Side-chain changes in a minibinder against a PqqD family peptide chaperone

The target is the HPr-rel-A system PqqD family peptide chaperone from Spartinivicinus, possibly one domain of it: MGTFTQQQDKAINWRLADLGQLLWADWGEDTVVFNGLSADTHLLNTMSLDVLLLLAKKPMSAEQLIMSLANQWQQPSEQIAKPISSLIHNLDCLGLIEPEFT

The starting binder is a 78-residue miniprotein: SRERKREIATFNYDQSEKVFNHQKGKVPEDSPLIIRFRELFSEVDSILSKEELSDSDLDSLRAKLLEMHHIAEEIAAQ

Structure prediction before any mutation:
């Protein structure tokens, strides 16, 4: 009997990327996140920053992020699920978040 | 909002500490970079401990956290 692995998009907990990246967010008119170790600058919208702020508190699955943000923004979760899933993928591609494995 | 700025400041504070602790072995413990970072860290912690933050407190936090960020970058580049 094989053990099924968790679906990566739905069951994986996401966390802020491991040490080696220096993240800094400005709170001026625009939200900017710096990766100082690579000298790369990431221009992020407020939704992306809210995801990072939630993950700074604890690792969360995509479903938990969607539910928390739906409550925070007072929007139905079905309206934000796709945008948040795309945003999680984008943040992962940028190296700002990573999956957590036990 | 002021609460959101406080959240961002806390995020920057935590991220800077993590990187600093990971990278600080690249320089001597009596390095001016280490000394200044720890001074700023203590000052930021003191401001963030207040129940209410003024606009002046937020301006000070932004400047101090930016300086901490630059110090951490310099240490990491060693």
């Amino acid at each position: 009997m094989g053990t099924f692995t968790q679906q990566q998009d739905k069951a994986i907990n996401w966390r802020l990327a491991d040490l080696g990246q220096l993240l800094w967010a400005d709170w001026g008119e625009d939200t900017v996140v710096f990766n100082g170790l690579s000298a790369d600058t990431h221009l992020l919208n407020t939704m992306s920053l809210d995801v990072l702020l939630l993950l700074a508190k604890k690792p969360m699955s995509a479903e938990q992020l969607i539910m928390s943000l739906a409550n925070q923004w007072q929007q139905p979760s079905e309206q934000i699920a796709k945008p948040i899933s795309s945003l999680i993928h984008n943040l992962d591609c940028l190296g700002l978040i990573e999956p957590e494995f036990t | 909002s002021r609460e959101r700025k406080r959240e961002i400041a806390t995020f920057n504070y935590d991220q800077s500490e993590k990187v600093f602790n990971h990278q600080k072995g690249k320089v001597p413990e009596d390095s001016p970079l280490i000394i200044r970072f720890r001074e700023l860290f203590s000052e930021v912690d003191s401001i963030l401990s207040k129940e209410e933050l003024s606009d002046s407190d937020l301006d000070s936090l932004r400047a101090k956290l930016l300086e901490m960020h630059h110090i951490a970058e310099e240490i990491a580049a060693q």

The site comprised the target's strand from Leu22 to Ala25, nearby Trp27, and a helical patch including Leu49 and Leu53. Binder helix 1 lay across these, with Arg4 and Glu7 forming salt bridges to the target's Asp50 and Lys57, while helix 3 met the strand and Trp27. All structures and binding effects here were computed, not measured. Each design was made from, and compared with, the best so far, called the parent sequence.

Arg62Glu, in helix 3, gave a large predicted loss. Arginine had paired with the target's Asp26 and lain against Trp27, but the variant could not be placed reliably. Glutamate may have been repelled by Asp26.

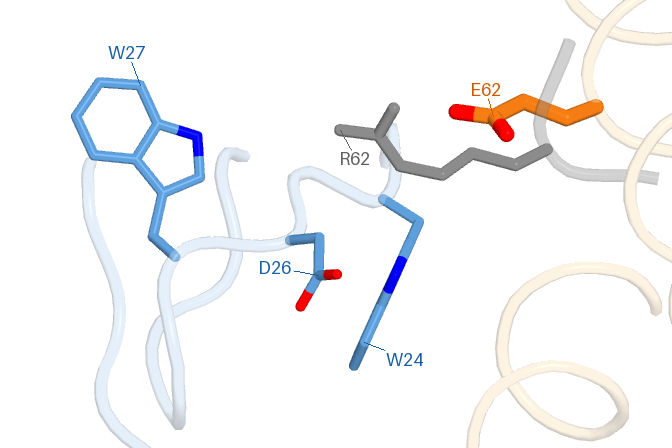
Arg62Glu near target Trp24, Asp26 and Trp27, with the old side chain gray, the new one orange and target residues blue. Only one of the repeated predictions is pictured each time, with dashes for its possible hydrogen bonds; only those that persist from model to model count as bonds in the text.

Ile8Val + Glu73Val sharply decreased predicted affinity. Ile8 in helix 1 had touched the target's Ala25, Trp27 and Leu49, and Glu73 in helix 3 its Leu22. No dependable binding arrangement emerged. The shorter valine at position 8 may have underfilled a hydrophobic space, but either change could have been responsible.

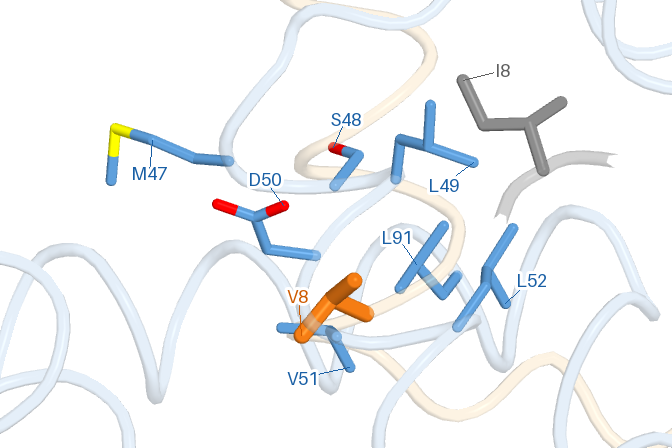
Ile8Val, laid onto the parent's pose, near target Leu49, Asp50 and Leu52.

Lys18Asn + Glu73Val also ranked far lower. Lys18 in helix 1 had only grazed the target's Leu19, and the variant's placement was again uncertain. Suspicion fell on the recurring Glu73Val, though it was never tried alone.

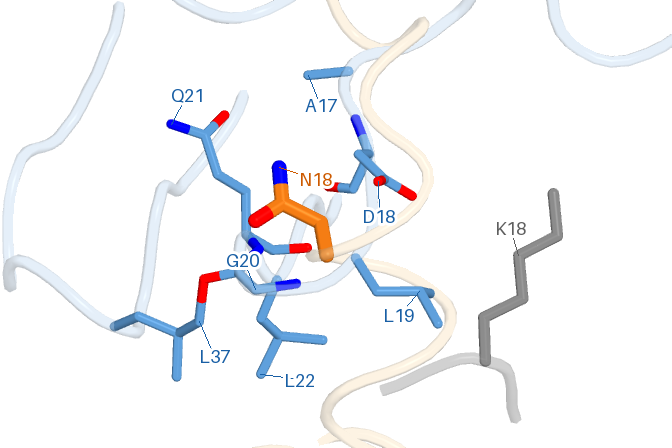
Lys18Asn, laid onto the parent's pose, near target Asp18, Leu19 and Gly20.

Lys5Gln increased predicted affinity. Like lysine, the neutral glutamine rested on the target's Trp27 from helix 1. The binder's Arg4 gained a salt bridge to target Asp30, while Ile8 lost touch with target Leu49, so the benefit may have been indirect. This design became the parent sequence.

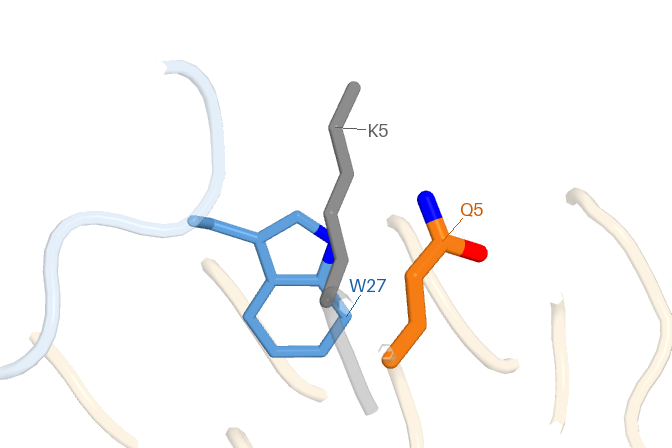
Lys5Gln beside target Trp27.

Val19Lys + Leu58Val was a much poorer predicted binder. In helix 1, Val19 had touched the target's Gly20 and Leu22; lysine kept Leu22 and hydrogen-bonded to the Gly20 backbone. In helix 3, Val58 settled against target Trp27, which leucine had only brushed. These contacts did not explain the loss, although a charge beside hydrophobic Leu22 may have been costly.

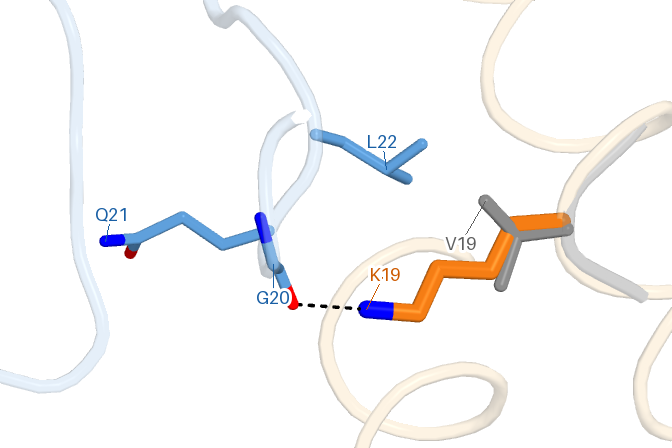
Val19Lys near target Gly20, Gln21 and Leu22, with the old binder laid onto the new pose.

Val19Trp + Arg62Lys produced a large predicted gain. Trp19 offered a broad ring to the target's Leu22, giving up Gly20, and Lys62 stayed on target Trp27 without the Asp26 salt bridge. The binder's Gln5 gained a backbone hydrogen bond to Trp27, Ile8 regained target Leu49, and His22 hydrogen-bonded to the backbone of target Asp18, though Phe11 left target Ala56. Helix 1 may have seated better overall. Both changes joined Gln5 in the new parent sequence.

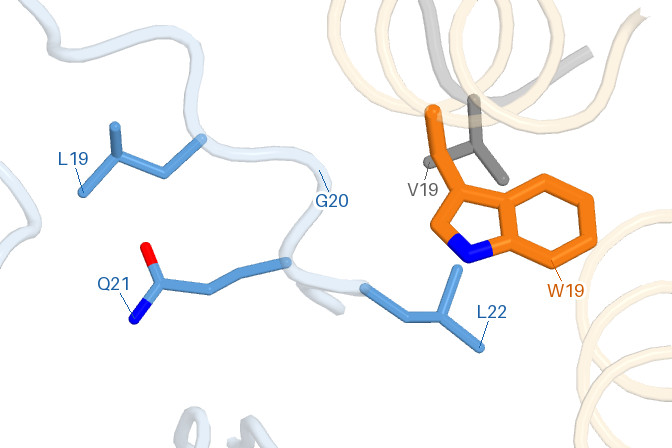
Val19Trp near target Leu19, Gly20, Gln21 and Leu22.

Gln5Trp + Lys62Glu was predicted to diminish binding severely. Both original residues had contacted the target's Trp27, and the variant had no trustworthy pose. Glutamate at 62 had already fared badly alone, so the tryptophan's own effect remained unknown.

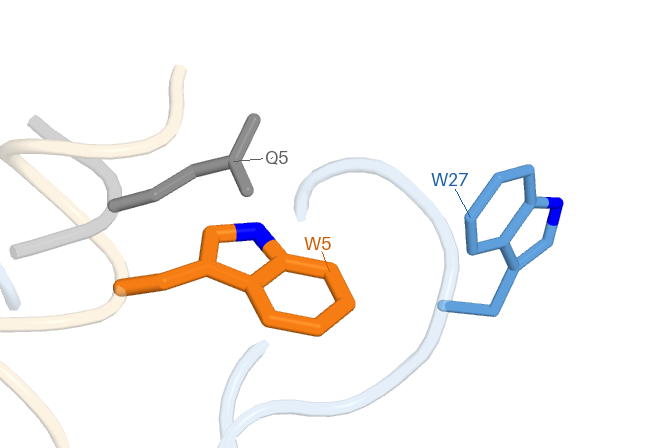
Gln5Trp beside target Trp27.

With Glu7Asp + Ala72Ile, predicted affinity fell steeply. Asp7 kept the salt bridge to the target's Lys57, and Ile72 in helix 3 still touched its Leu22. Despite some new contacts along helix 1, the binder's Lys18 and His22 lost interactions with target Asp18. A shorter acid or a bulkier residue at 72 may have tugged the binder away from that loop.

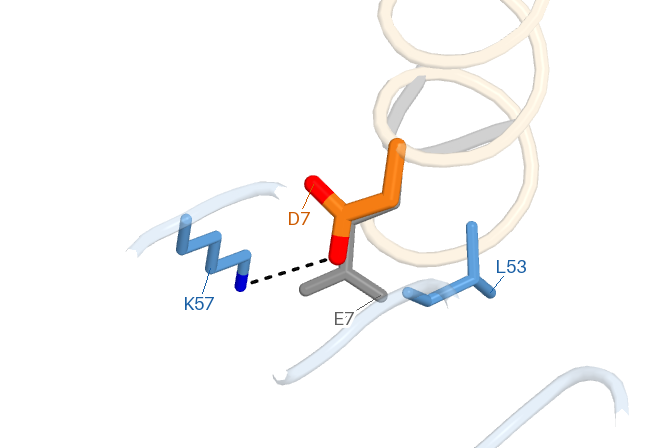
Glu7Asp near target Leu53 and Lys57.

Leu66Ile left predicted affinity essentially unchanged. Both residues sat against the target's Trp24 from helix 3, suggesting that similar hydrophobic bulk mattered more than branching. The parent sequence kept leucine.

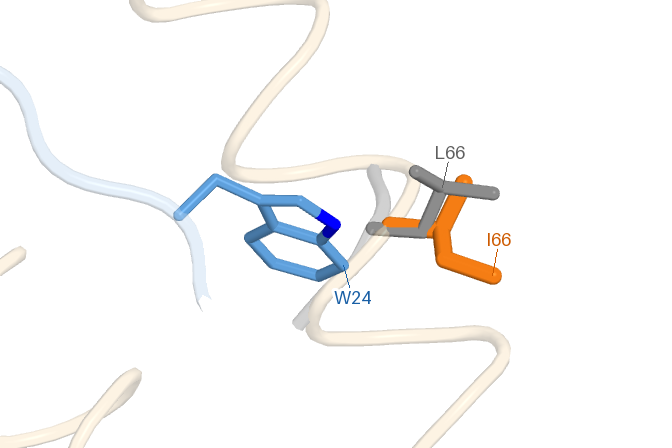
Leu66Ile beside target Trp24.

His69Tyr ranked far lower. Tyrosine in helix 3 contacted the target's Leu22 and Trp24, as histidine had. However, the binder's Arg4 lost its bridge to target Asp30, and His22 its bond to the target's Asp18 backbone, while Phe11 regained target Ala56. The larger ring may have nudged the binder out of position.

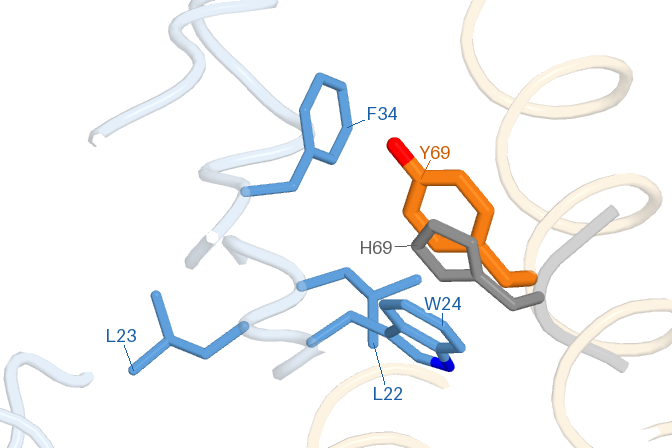
His69Tyr among target Leu22, Leu23, Trp24 and Phe34.

Lys62Arg, a reversion, caused a large predicted loss. Arginine restored the salt bridge to the target's Asp26 and stayed on Trp27. Yet the binder's Gln5 lost its backbone hydrogen bond to Trp27, and Leu65 came away from target Trp24 and Trp27. The slimmer lysine probably allowed a closer fit around these rings. Lys62 therefore mattered in its own right alongside Trp19, and an extra salt bridge was no guarantee of improvement.

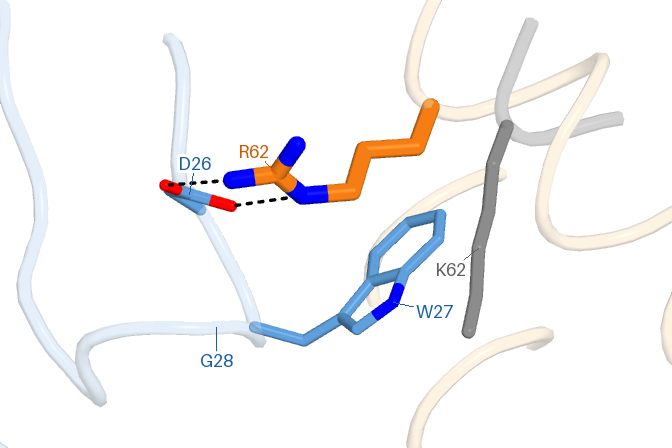
Lys62Arg near target Asp26, Trp27 and Gly28.

Phe11Tyr + His69Phe was a far poorer predicted binder. Phe11 had nestled among the target's Leu23, Ala25, Leu52 and Leu53; tyrosine left Ala25 and reached Leu16 and Ala56. Phe69 extended histidine's contacts to target Leu23 and Val32 through Phe34. The binder shifted, and its Gln5 and Asn12 lost hydrogen bonds to target Trp27 and Ala25. Either larger side chain could have forced that move.

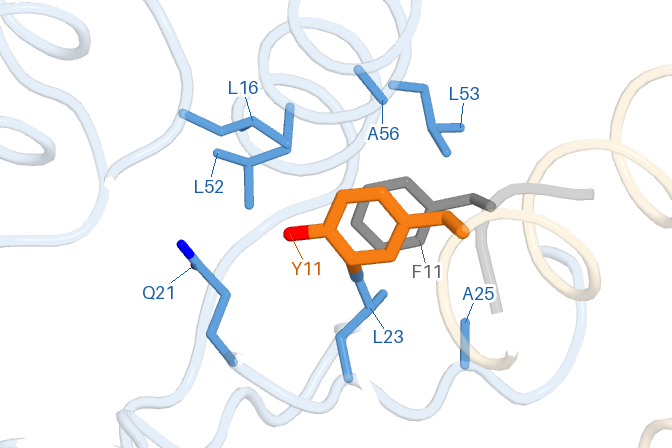
Phe11Tyr among target Leu16, Leu23, Ala25, Leu52, Leu53 and Ala56.

Ala72Tyr greatly decreased predicted affinity. Tyrosine kept alanine's contact with the target's Leu22 and reached Asn35, but the binder's Lys18 and His22 lost interactions with target Asp18, and Arg4 parted from target Asp30. As a lone change, it suggested that position 72 had little room for bulk.

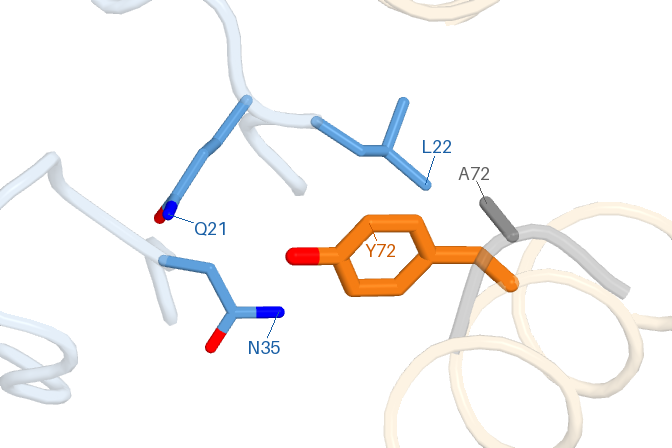
Ala72Tyr near target Gln21, Leu22 and Asn35.

For Gln5Lys + Gln15Phe, the result was a large predicted loss. Phe15 in helix 1 pressed on the target's Leu16 and Leu23, which glutamine had only skimmed. Lys5 stayed on target Trp27 without the backbone hydrogen bond, and binder contacts with target Asp18 thinned. Lysine had already ranked below glutamine here, so Phe15 could not be judged separately.

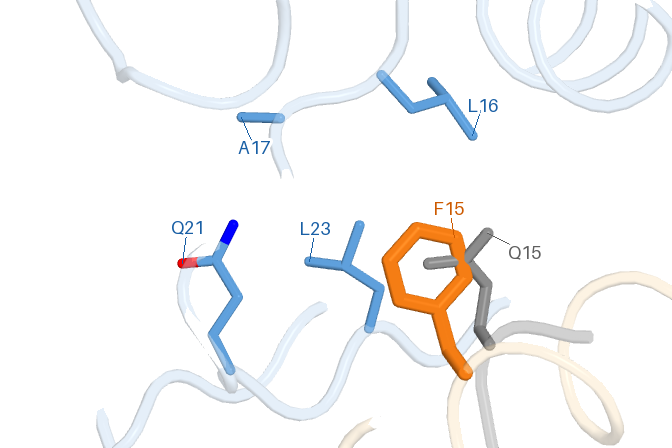
Gln15Phe near target Leu16, Ala17, Gln21 and Leu23.

Glu7Leu + Ala72Trp was predicted to diminish binding strongly. Leu7 traded the salt bridge with the target's Lys57 for contact with Leu53, while Trp72, like alanine, touched its Leu22. The binder's Phe11, Asn12 and Lys18 each lost some packing. Both the missing charge pair and crowding at 72 were plausible causes.

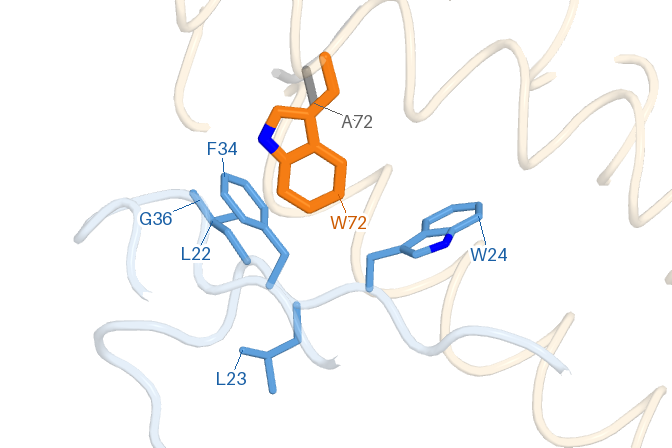
Ala72Trp near target Leu22, Leu23, Trp24 and Phe34.

Asn12Tyr ranked much lower. Tyrosine in helix 1 preserved asparagine's contacts with the target's Trp24 and Ala25, including the hydrogen bond to the Ala25 backbone, and added Leu23. However, the binder's Ile8 and Phe11 lifted off Ala25, and Arg4 lost target Asp30. The ring probably wedged the helix away from the strand.

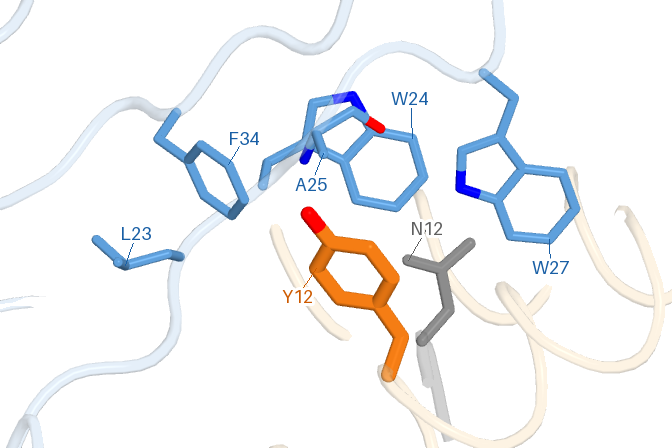
Asn12Tyr near target Leu23, Trp24, Ala25 and Trp27.

The best design overall was Lys5Gln + Val19Trp + Arg62Lys, which ranked far higher than the start and had a confidently predicted interface: SRERQREIATFNYDQSEKWFNHQKGKVPEDSPLIIRFRELFSEVDSILSKEELSDSDLDSLKAKLLEMHHIAEEIAAQ

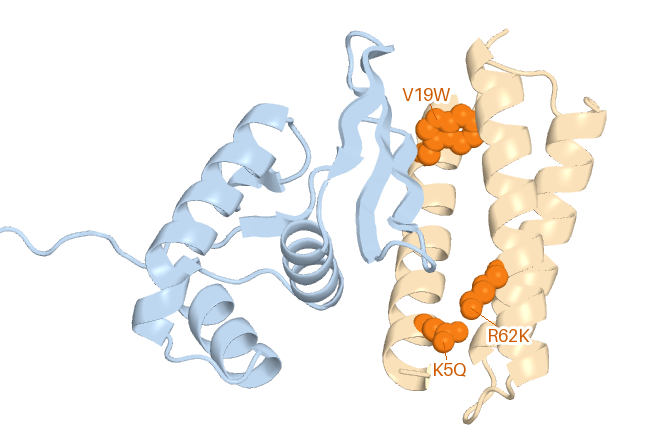
The final complex, with the target pale blue, the binder pale orange and the side chains that differ from the start as orange spheres.

For this target, the predictions favor a close fit along the strand and around Trp24 and Trp27. In binder helix 1, that means hydrophobic Ile8 and Phe11 spanning the strand and helical patch, compact Asn12 bonding to the target backbone, and neutral Gln5 beside target Trp27. The best model also has Arg4 and Glu7 paired with opposite charges, Lys18 and His22 at the target's Asp18 loop, and Trp19 on target Leu22, though none of these was tested alone.

In helix 3, the predictions favor lysine at 62, Leu65 against the target's tryptophans, leucine or isoleucine at 66, histidine at 69 and a small alanine at 72. They disfavor glutamate or arginine at 62, larger rings at 12, 69 and 72 and, less certainly, valine at 73. New contacts at one position often came at the expense of others further along the interface.